Side-chain requirements for a minibinder against Shewanella YncA

The site addressed here on YncA, an L-amino acid N-acyltransferase from Shewanella, mixes aromatic and aliphatic side chains with charged groups and exposed backbone. A binder has to cover the nonpolar surfaces without leaving the polar groups among them buried and unpaired. All structures below are predicted, and every effect on binding is a computational judgment of the modelled interface, not a measurement.

Target sequence: MLIRAATAHDAEFLWELRHQAIVTGCRGHYSPAVLSRWTEDPMPVGFEDLVSAGFYVLELQHEILACGQLDQPNCKLEALFVQPKVMGKGYGRLMLQYLERQAKACNIHHLSLESSLNAAPFYQHCGWQSLGHSRYHSPKGMALDCILMEKNL

Starting binder sequence: SRLVAEIEAGLAGWERDVTQPDADPDEVLRRYREFDAMLARGDPSDPEVRRLRRRVKRAYRLLLIRAYGLF

This is the structural model for those sequences.
């Protein structure tokens, strides 16, 4: 098992991983129309650069099973996605713990994130605390119910 | 330096536009491509060109996270 920084070569795979994680993991917690709107776009211009800026991947035998991003300047975690076929096997926790260690190494002692409705219990089990329901608003006019969460490191 | 001055003239306005709640991703992308093309004409080892490139890329990365719900 290896956790490494993502590169631009990972971008297409990570865009597809995102799609599969959302449509599978968030099913039953958001309407089909919301899930479609959330995932309908092709990979945007510049996503290669985004994944090169603070994304990490967990690999087993050359297969990427999970990803996540540490946005150091904002002390936030983003884009924690796990392959649906290995959900519930601890890979999300391993990725999250790695990101938390990276944050501590950069002298970050408080982290925040917005959790999808379905993922909040996972974060709580990992020691994150809920600050309550919120709505995530995107410039595309998409509004997603989420749970704002935080953790002291 | 003439290139740097030209980029800086439009950059603060664009960075402000990117942070607006109703920012149009297509218009932000159009301006991003213009800045990226201008920066590509610069010396990649010039500290001023590198600083401006970091500013442009960071603003666009923040838009991408928000526009596509990457959480």
């Amino acid at each position: 098992m290896l956790i490494r920084a993502a590169t631009a070569h990972d971008a297409e795979f990570l865009w597809e991983l995102r799609h599969q994680a959302i449509v599978t993991g968030c099913r039953g917690h958001y309407s089909p129309a919301v899930l479609s709107r959330w995932t309908e776009d092709p990979m945007p211009v510049g996503f290669e650069d985004l994944v090169s800026a603070g994304f990490y991947v967990l690999e087993l035998q050359h297969e990427i099973l999970a990803c996540g991003q540490l946005d150091q300047p904002n002390c936030k975690l983003e884009a924690l996605f796990v392959q649906p076929k290995v959900m519930g096997k601890g890979y999300g926790r391993l990725m999250l713990q790695y990101l938390e260690r990276q944050a501590k190494a950069c002298n970050i002692h408080h982290l925040s994130l917005e959790s999808s409705l379905n993922a909040a219990p996972f974060y709580q089990h990992c020691g994150w605390q809920s600050l309550g329901h919120s709505r995530y608003h995107s410039p595309k006019g998409m509004a997603l119910d989420c749970i704002l969460m935080e953790k002291n490191l | 330096s003439r290139l740097v001055a030209e980029i800086e003239a439009g950059l603060a306005g664009w960075e402000r536009d990117v942070t607006q709640p109703d920012a149009d991703p297509d218009e932000v992308l159009r301006r991003y491509r213009e800045f990226d093309a201008m920066l590509a004409r610069g010396d990649p080892s010039d500290p001023e060109v590198r600083r401006l490139r970091r500013r442009v890329k960071r603003a666009y990365r923040l838009l991408l996270i928000r526009a596509y719900g990457l959480f």

The binder has 71 residues, and meets the target mainly through its third helix and the short tail that follows. Each trial is compared with the working design, the best so far, which at first is the starting sequence. Substituted positions always belong to the binder.

Trial 1 substitutes Y to M at position 68, at the end of the third helix. The tyrosine lies against the target's W15, D41, P44 and K140, and its backbone hydrogen bonds to the target's R18. The variant ranks far worse and is discarded. No reliable bound arrangement is predicted, which suggests that a flexible, nonpolar chain cannot reproduce the fit of tyrosine in these partly polar surroundings.

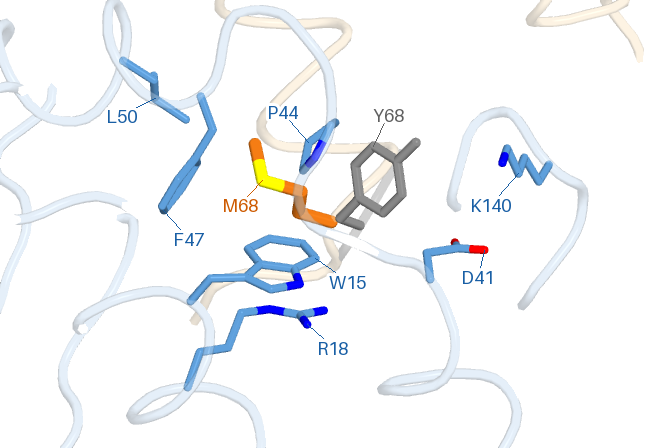
Y to M at position 68 with target W15, R18, D41, P44 and K140, showing the old side chain in gray, the new one in orange and target residues in blue. Here and below, any dashes link polar atoms that lie close in one sampled model; the description keeps to bonds found in a majority of the models.

Trial 2 changes the binder's terminal residue, F to P at position 71. The phenylalanine contacts the target's W38, E114, S115, S116, Y136, L144 and C146. A weaker binder is expected, so F71 stays. Proline rests on the target's E78, A79 and E114 and forms a backbone hydrogen bond with S116, while the binder's L70 shifts from target R18 to W38, E114 and Y136. The rearranged tail probably cannot make up for the lost aromatic ring.

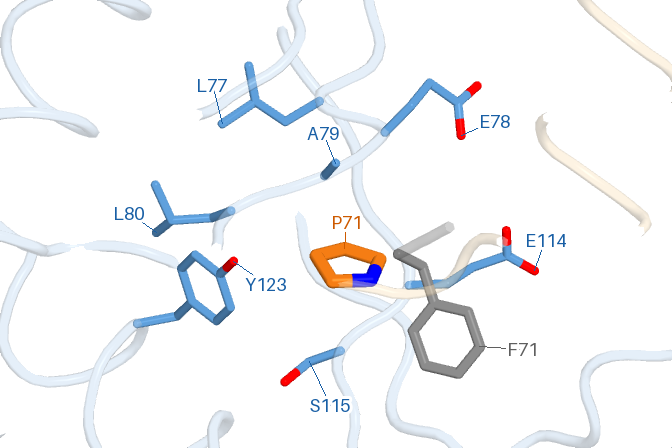
F to P at position 71, with target residues including E78, A79, E114 and S115.

Trial 3 introduces R to V at position 61 in the third helix, where arginine forms a salt bridge with the target's D49 and lies across L50 and A53. This design is expected to be a much weaker binder and is not kept. Its placement on the target becomes uncertain. Valine has neither the charge nor the reach of arginine and is less suited to a helix, and any of these may contribute.

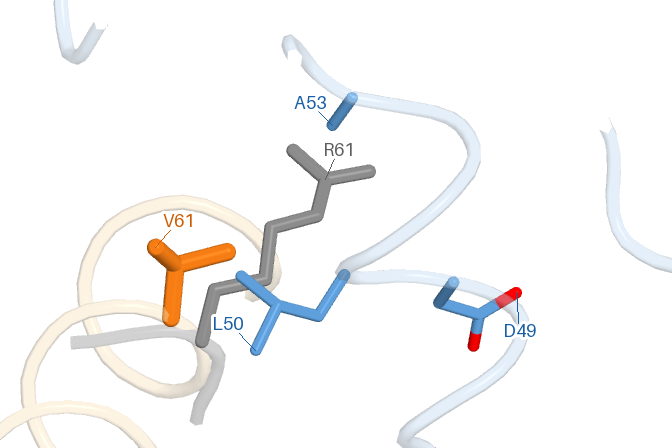
R to V at position 61, with target D49, L50 and A53.

Trial 4 makes the substitution Y to T at position 68, replacing the ring that sits among the target's W15, D41, P44 and K140. The result ranks far worse, and the working design is unchanged. The complex cannot be modelled with confidence. Threonine retains a hydroxyl, but on a side chain probably too short to span the space that tyrosine occupies.

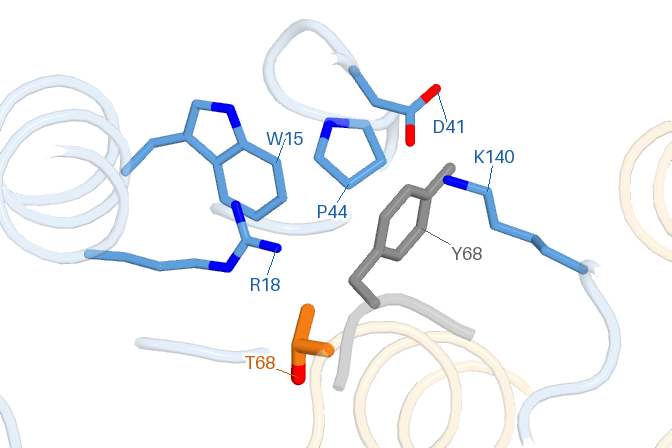
Y to T at position 68, overlaid on the working design's pose, with target W15, R18, D41, P44 and K140.

In trial 5 the substitution is K to R at position 57, a third-helix lysine that rests on the target's D49 and forms a salt bridge with it. The ranking is about the same, and lysine is retained. Arginine only grazes D49, so this particular salt bridge may contribute little, perhaps because the binder's R61 pairs with the same carboxylate.

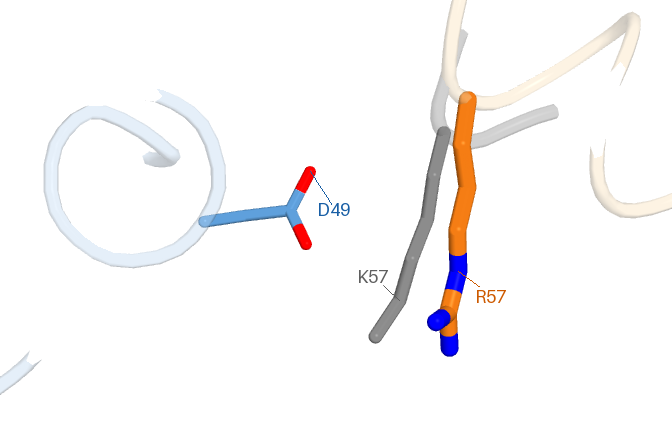
K to R at position 57, with target D49.

Trial 6 tests Y to F at position 68, removing only the hydroxyl from the side chain that contacts the target's W15, D41, P44 and K140. The variant is expected to be a far weaker binder and is dropped. As with methionine and threonine, no dependable complex emerges. The three results suggest that the ring and its hydroxyl are needed together, although the modelled contacts identify no hydrogen-bond partner for the hydroxyl.

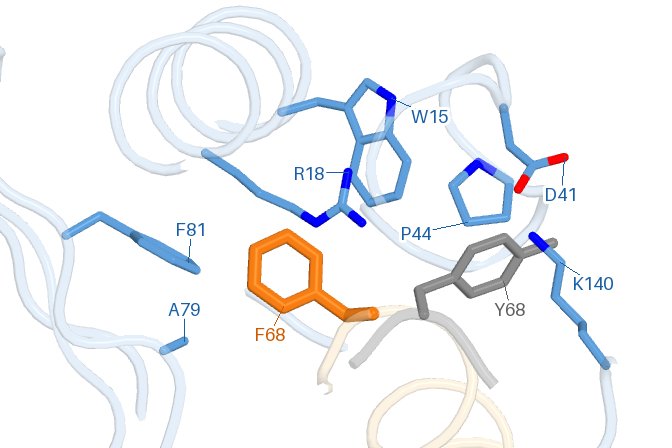
Y to F at position 68, overlaid on the working design's pose, with target residues including W15, D41, P44 and K140.

Trial 7 places L to V at position 70 in the tail. Leucine lies on the target's R18 and shares a backbone hydrogen bond with A79. The design ranks worse, leaving L70 in place. Valine contacts the target's Y136 instead, and the binder's G69 loses its backbone hydrogen bond to target W38. A shorter side chain that branches close to the backbone seems to seat the tail less well.

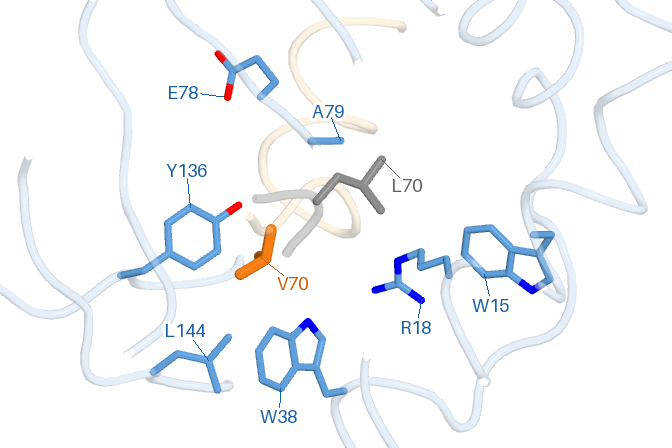
L to V at position 70, with target residues including R18, W38, A79 and Y136.

Trial 8 combines A to V at position 23 with D to M at position 36. The alanine, in the loop before the second helix, only brushes the target's P139, and the aspartate, within that helix, has no lasting target contact. The pair ranks better, and both substitutions enter the working design. V23 now sits against P139, while M36 remains without a steady partner. Added nonpolar contact with the proline is a plausible cause, but neither substitution is tested alone.

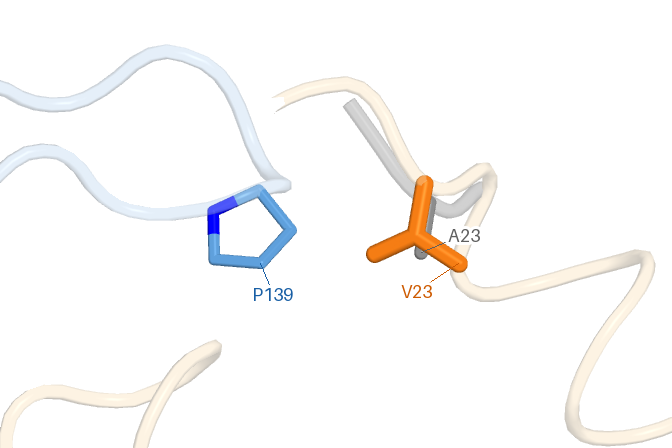
A to V at position 23, with target P139.

Trial 9 pairs L to F at position 64 with F to K at position 71. The third-helix leucine contacts the target's P44, G46 and L50. In this working design, the phenylalanine touches the target's W38, S115 and S116 and shares a backbone hydrogen bond with E78. A much weaker binder is expected, and neither substitution is kept. The prediction gives no trustworthy binding geometry. Crowding at position 64 or a charge replacing the ring at position 71 could be responsible, and the two cannot be separated.

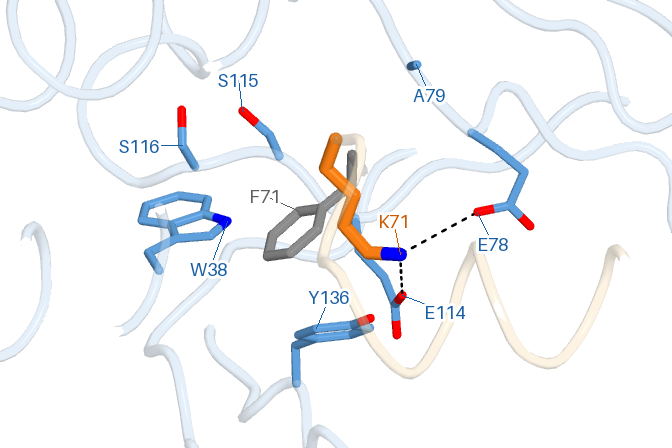
F to K at position 71, with target residues including W38, E78, S115 and S116.

Trial 10 examines R to M at position 66 in the third helix. Arginine lies against the target's P139, and its backbone hydrogen bonds to Y136. The variant ranks about level with the working design, which keeps R66. Methionine preserves both interactions, so the positive charge appears dispensable here.

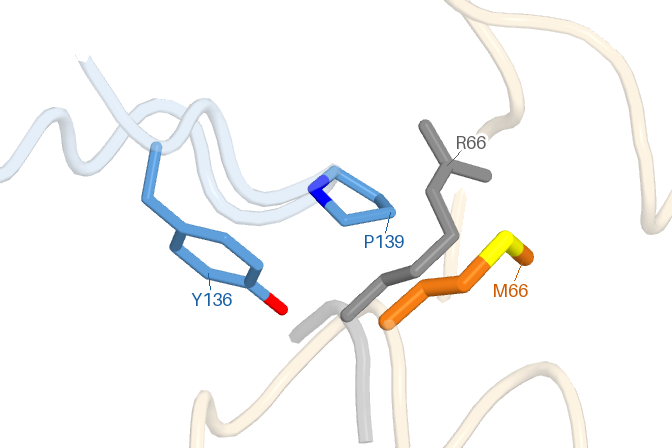
R to M at position 66, with target Y136 and P139.

Trial 11 substitutes I to F at position 65, also in the third helix. Isoleucine contacts the target's L50 and E78 and makes a backbone hydrogen bond to Y136. The substitution ranks worse and is not adopted. Phenylalanine keeps those interactions and also reaches the target's F55 and Q69, so the contacts alone do not explain the result. The ring may be too bulky to sit comfortably.

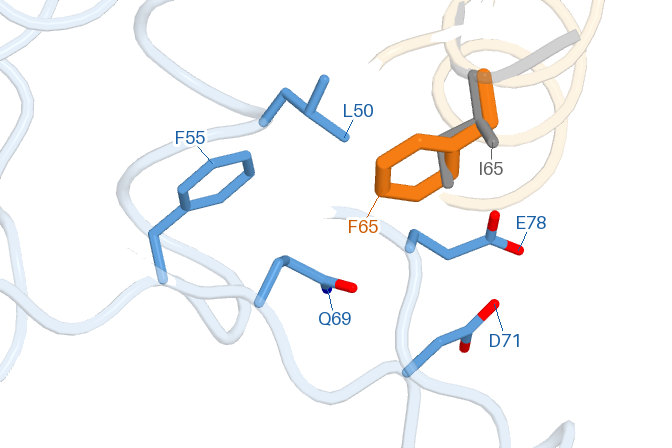
I to F at position 65, with target L50, F55, Q69, D71 and E78.

Trial 12 exchanges isomers, L to I at position 64, where leucine meets the target's P44, G46 and L50. This variant is expected to be a stronger binder and becomes the working design. Isoleucine keeps target G46 and L50 and trades P44 for F47. The binder's R58 gains a salt bridge with target D71 and contact with P73, and its Y68 gains a backbone hydrogen bond to target W38, although its R61 no longer rests against target D49. With size unchanged, the likely advantage is a shape that seats the helix better.

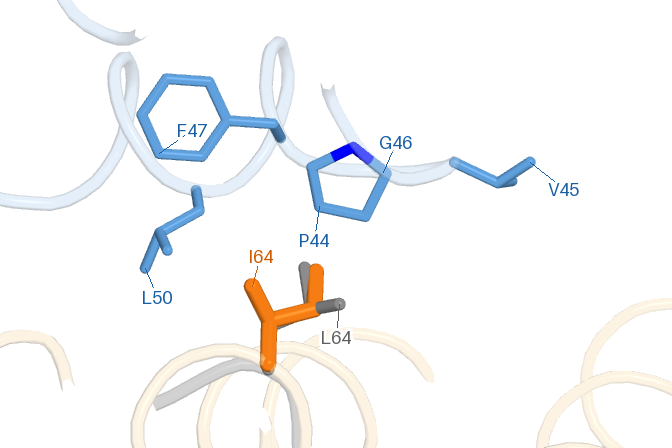
L to I at position 64, with target P44, V45, G46, F47 and L50.

Trial 13 makes two substitutions, T to V at position 19 and P to A at position 21. The threonine, in the first helix, has no persistent target contact, and the proline, in the following loop, only skims the target's P139. The ranking is essentially unchanged, and neither is carried forward. V19 has no steady partner either, and A21 only grazes target S138 and P139, consistent with both positions being peripheral.

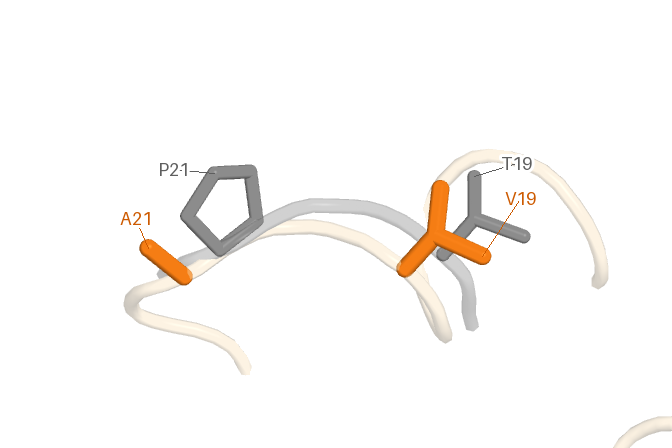
P to A at position 21 and T to V at position 19, with no target residue near enough to be drawn.

Trial 14 applies I to F at position 65 to the design that now carries I64. Isoleucine 65 still contacts the target's L50 and E78, with a backbone hydrogen bond to Y136. The variant ranks far worse and is discarded. The ring again adds target F55 and Q69, but the binder's R58 loses its salt bridge with target D71, I64 loses target F47, and F71 loses target S115. Accommodating the ring appears to disturb the fit on both sides of it.

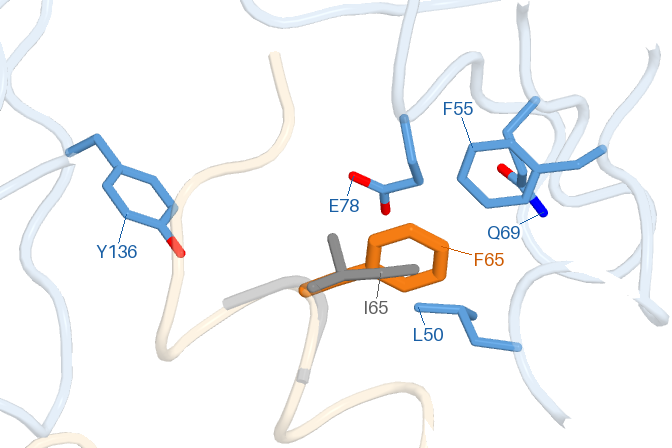
I to F at position 65, with target L50, F55, Q69, E78 and Y136.

Trial 15 introduces L to Y at position 63, a third-helix leucine that in the working design only just reaches the target's P139. A stronger binder is expected, and Y63 is carried forward. Tyrosine lies against P139, and the binder's A67 also gains contact with that residue while the binder's P25 loses it. Aromatic rings pair favorably with proline rings, which probably accounts for the gain.

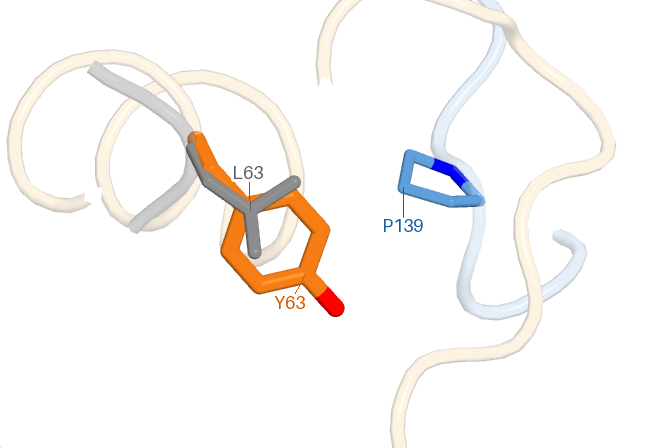
L to Y at position 63, with target P139.

In trial 16 the substitution is A to M at position 67, near the end of the third helix. Alanine touches the target's P139 and K140, and its backbone hydrogen bonds to S138. The design ranks about the same, so alanine remains. Methionine has the same partners, while the binder's Y60 loses side-chain contact with target V45 and its Y68 loses target K140. The extra length seems to be tolerated without adding anything useful.

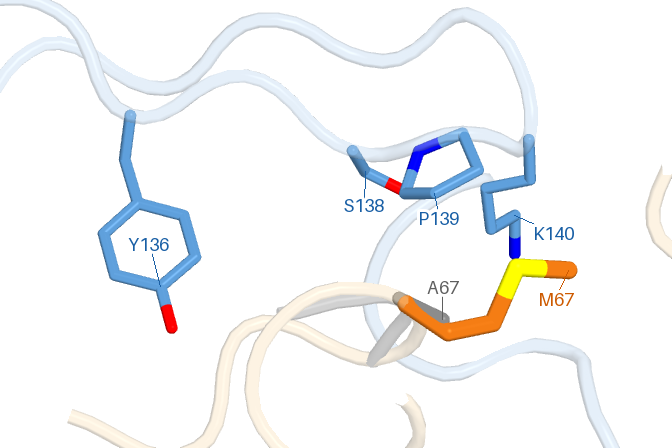
A to M at position 67, with target Y136, S138, P139 and K140.

Trial 17 tests I to F at position 65 with Y63 now present, where the isoleucine rests on the target's L50 and E78. It ranks worse, and I65 is retained. Phenylalanine once more extends to target F55 and Q69, and the binder's A67 loses contact with target P139. The ring has now been unfavorable in three backgrounds, which points to a poor local fit despite its additional partners.

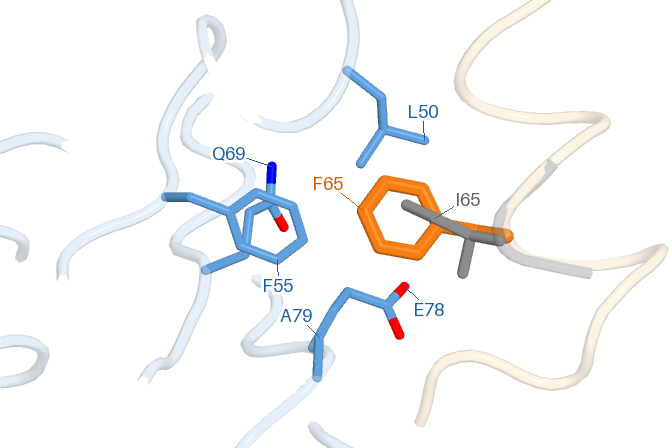
I to F at position 65, with target L50, F55, Q69, E78 and A79.

Trial 18 substitutes R to L at position 58 in the third helix. In the current working design, this arginine makes only faint contact with the target's P73. The variant is expected to be a weaker binder and is not kept. Leucine has no consistent target contact, and so small a loss hardly explains the outcome. Arginine pairs with the target's D71 in some earlier models, so its charge may still help at a distance.

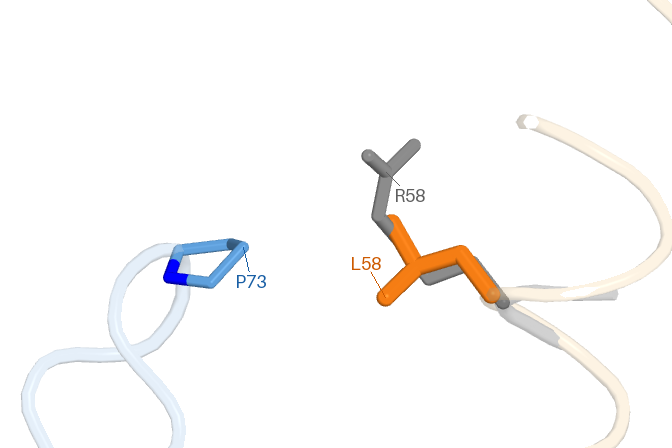
R to L at position 58, with target P73.

Trial 19 applies F to P at position 71 to the current working design, whose phenylalanine contacts the target's W38, E114, S115, S116, Y136, L144 and C146. The design ranks worse, and F71 stays. Proline reaches only target E78, A79 and E114. The binder's L70 gains target E114 and Y136 and its R61 regains close contact with target D49, but its V23 leaves target P139, and both Y68 and G69 lose backbone hydrogen bonds to target W38. As in trial 2, the aromatic ring appears to hold the tail in position.

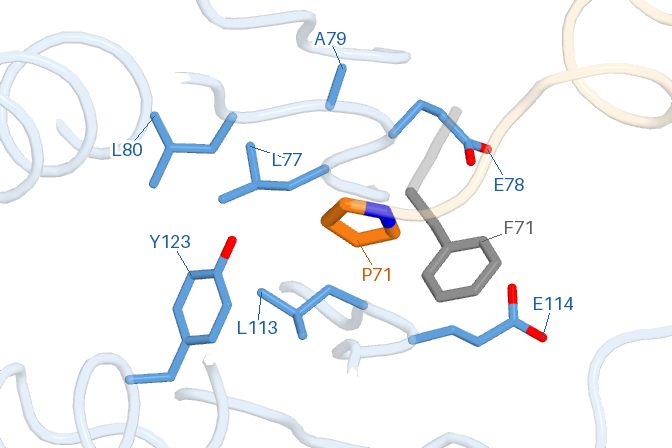
F to P at position 71, with target residues including E78, A79, L113 and E114.

The best design overall is the one from trial 15. It carries A to V at position 23, D to M at position 36, L to Y at position 63 and L to I at position 64. It ranks far better than the starting design, and its interface is predicted with confidence.

Final binder sequence: SRLVAEIEAGLAGWERDVTQPDVDPDEVLRRYREFMAMLARGDPSDPEVRRLRRRVKRAYRLYIIRAYGLF

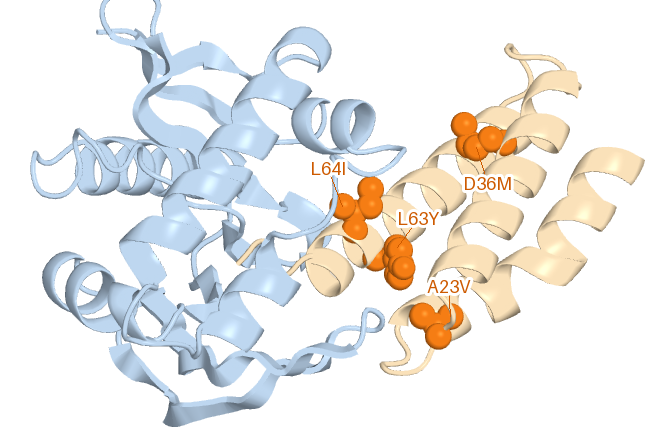
The final complex, with the target in pale blue, the binder in pale orange and the side chains that differ from the start as orange spheres.

The predictions favor a binder whose third helix and tail carry the interface. Position 68 calls for tyrosine among the target's W15, D41, P44 and K140. The tail does best with leucine at position 70, against target R18, and phenylalanine at position 71, among target W38, Y136, L144 and C146, with backbone hydrogen bonds to target W38 and A79. Along the helix, arginine is favored at position 61 for its pairing with target D49, and isoleucine at positions 64 and 65, both against target L50. The target's P139 suits an aromatic ring at position 63 and possibly valine at position 23. Arginine is also preferred to leucine at position 58, for less certain reasons, whereas positions 57, 66 and 67 each tolerate the alternative tried.

The predictions disfavor replacing Y68, even with phenylalanine, as well as valine at position 61 or 70, proline at position 71, and phenylalanine at position 65. At this site, a side chain that fits and leaves its neighbors' contacts intact is favored over one that merely touches more of the target.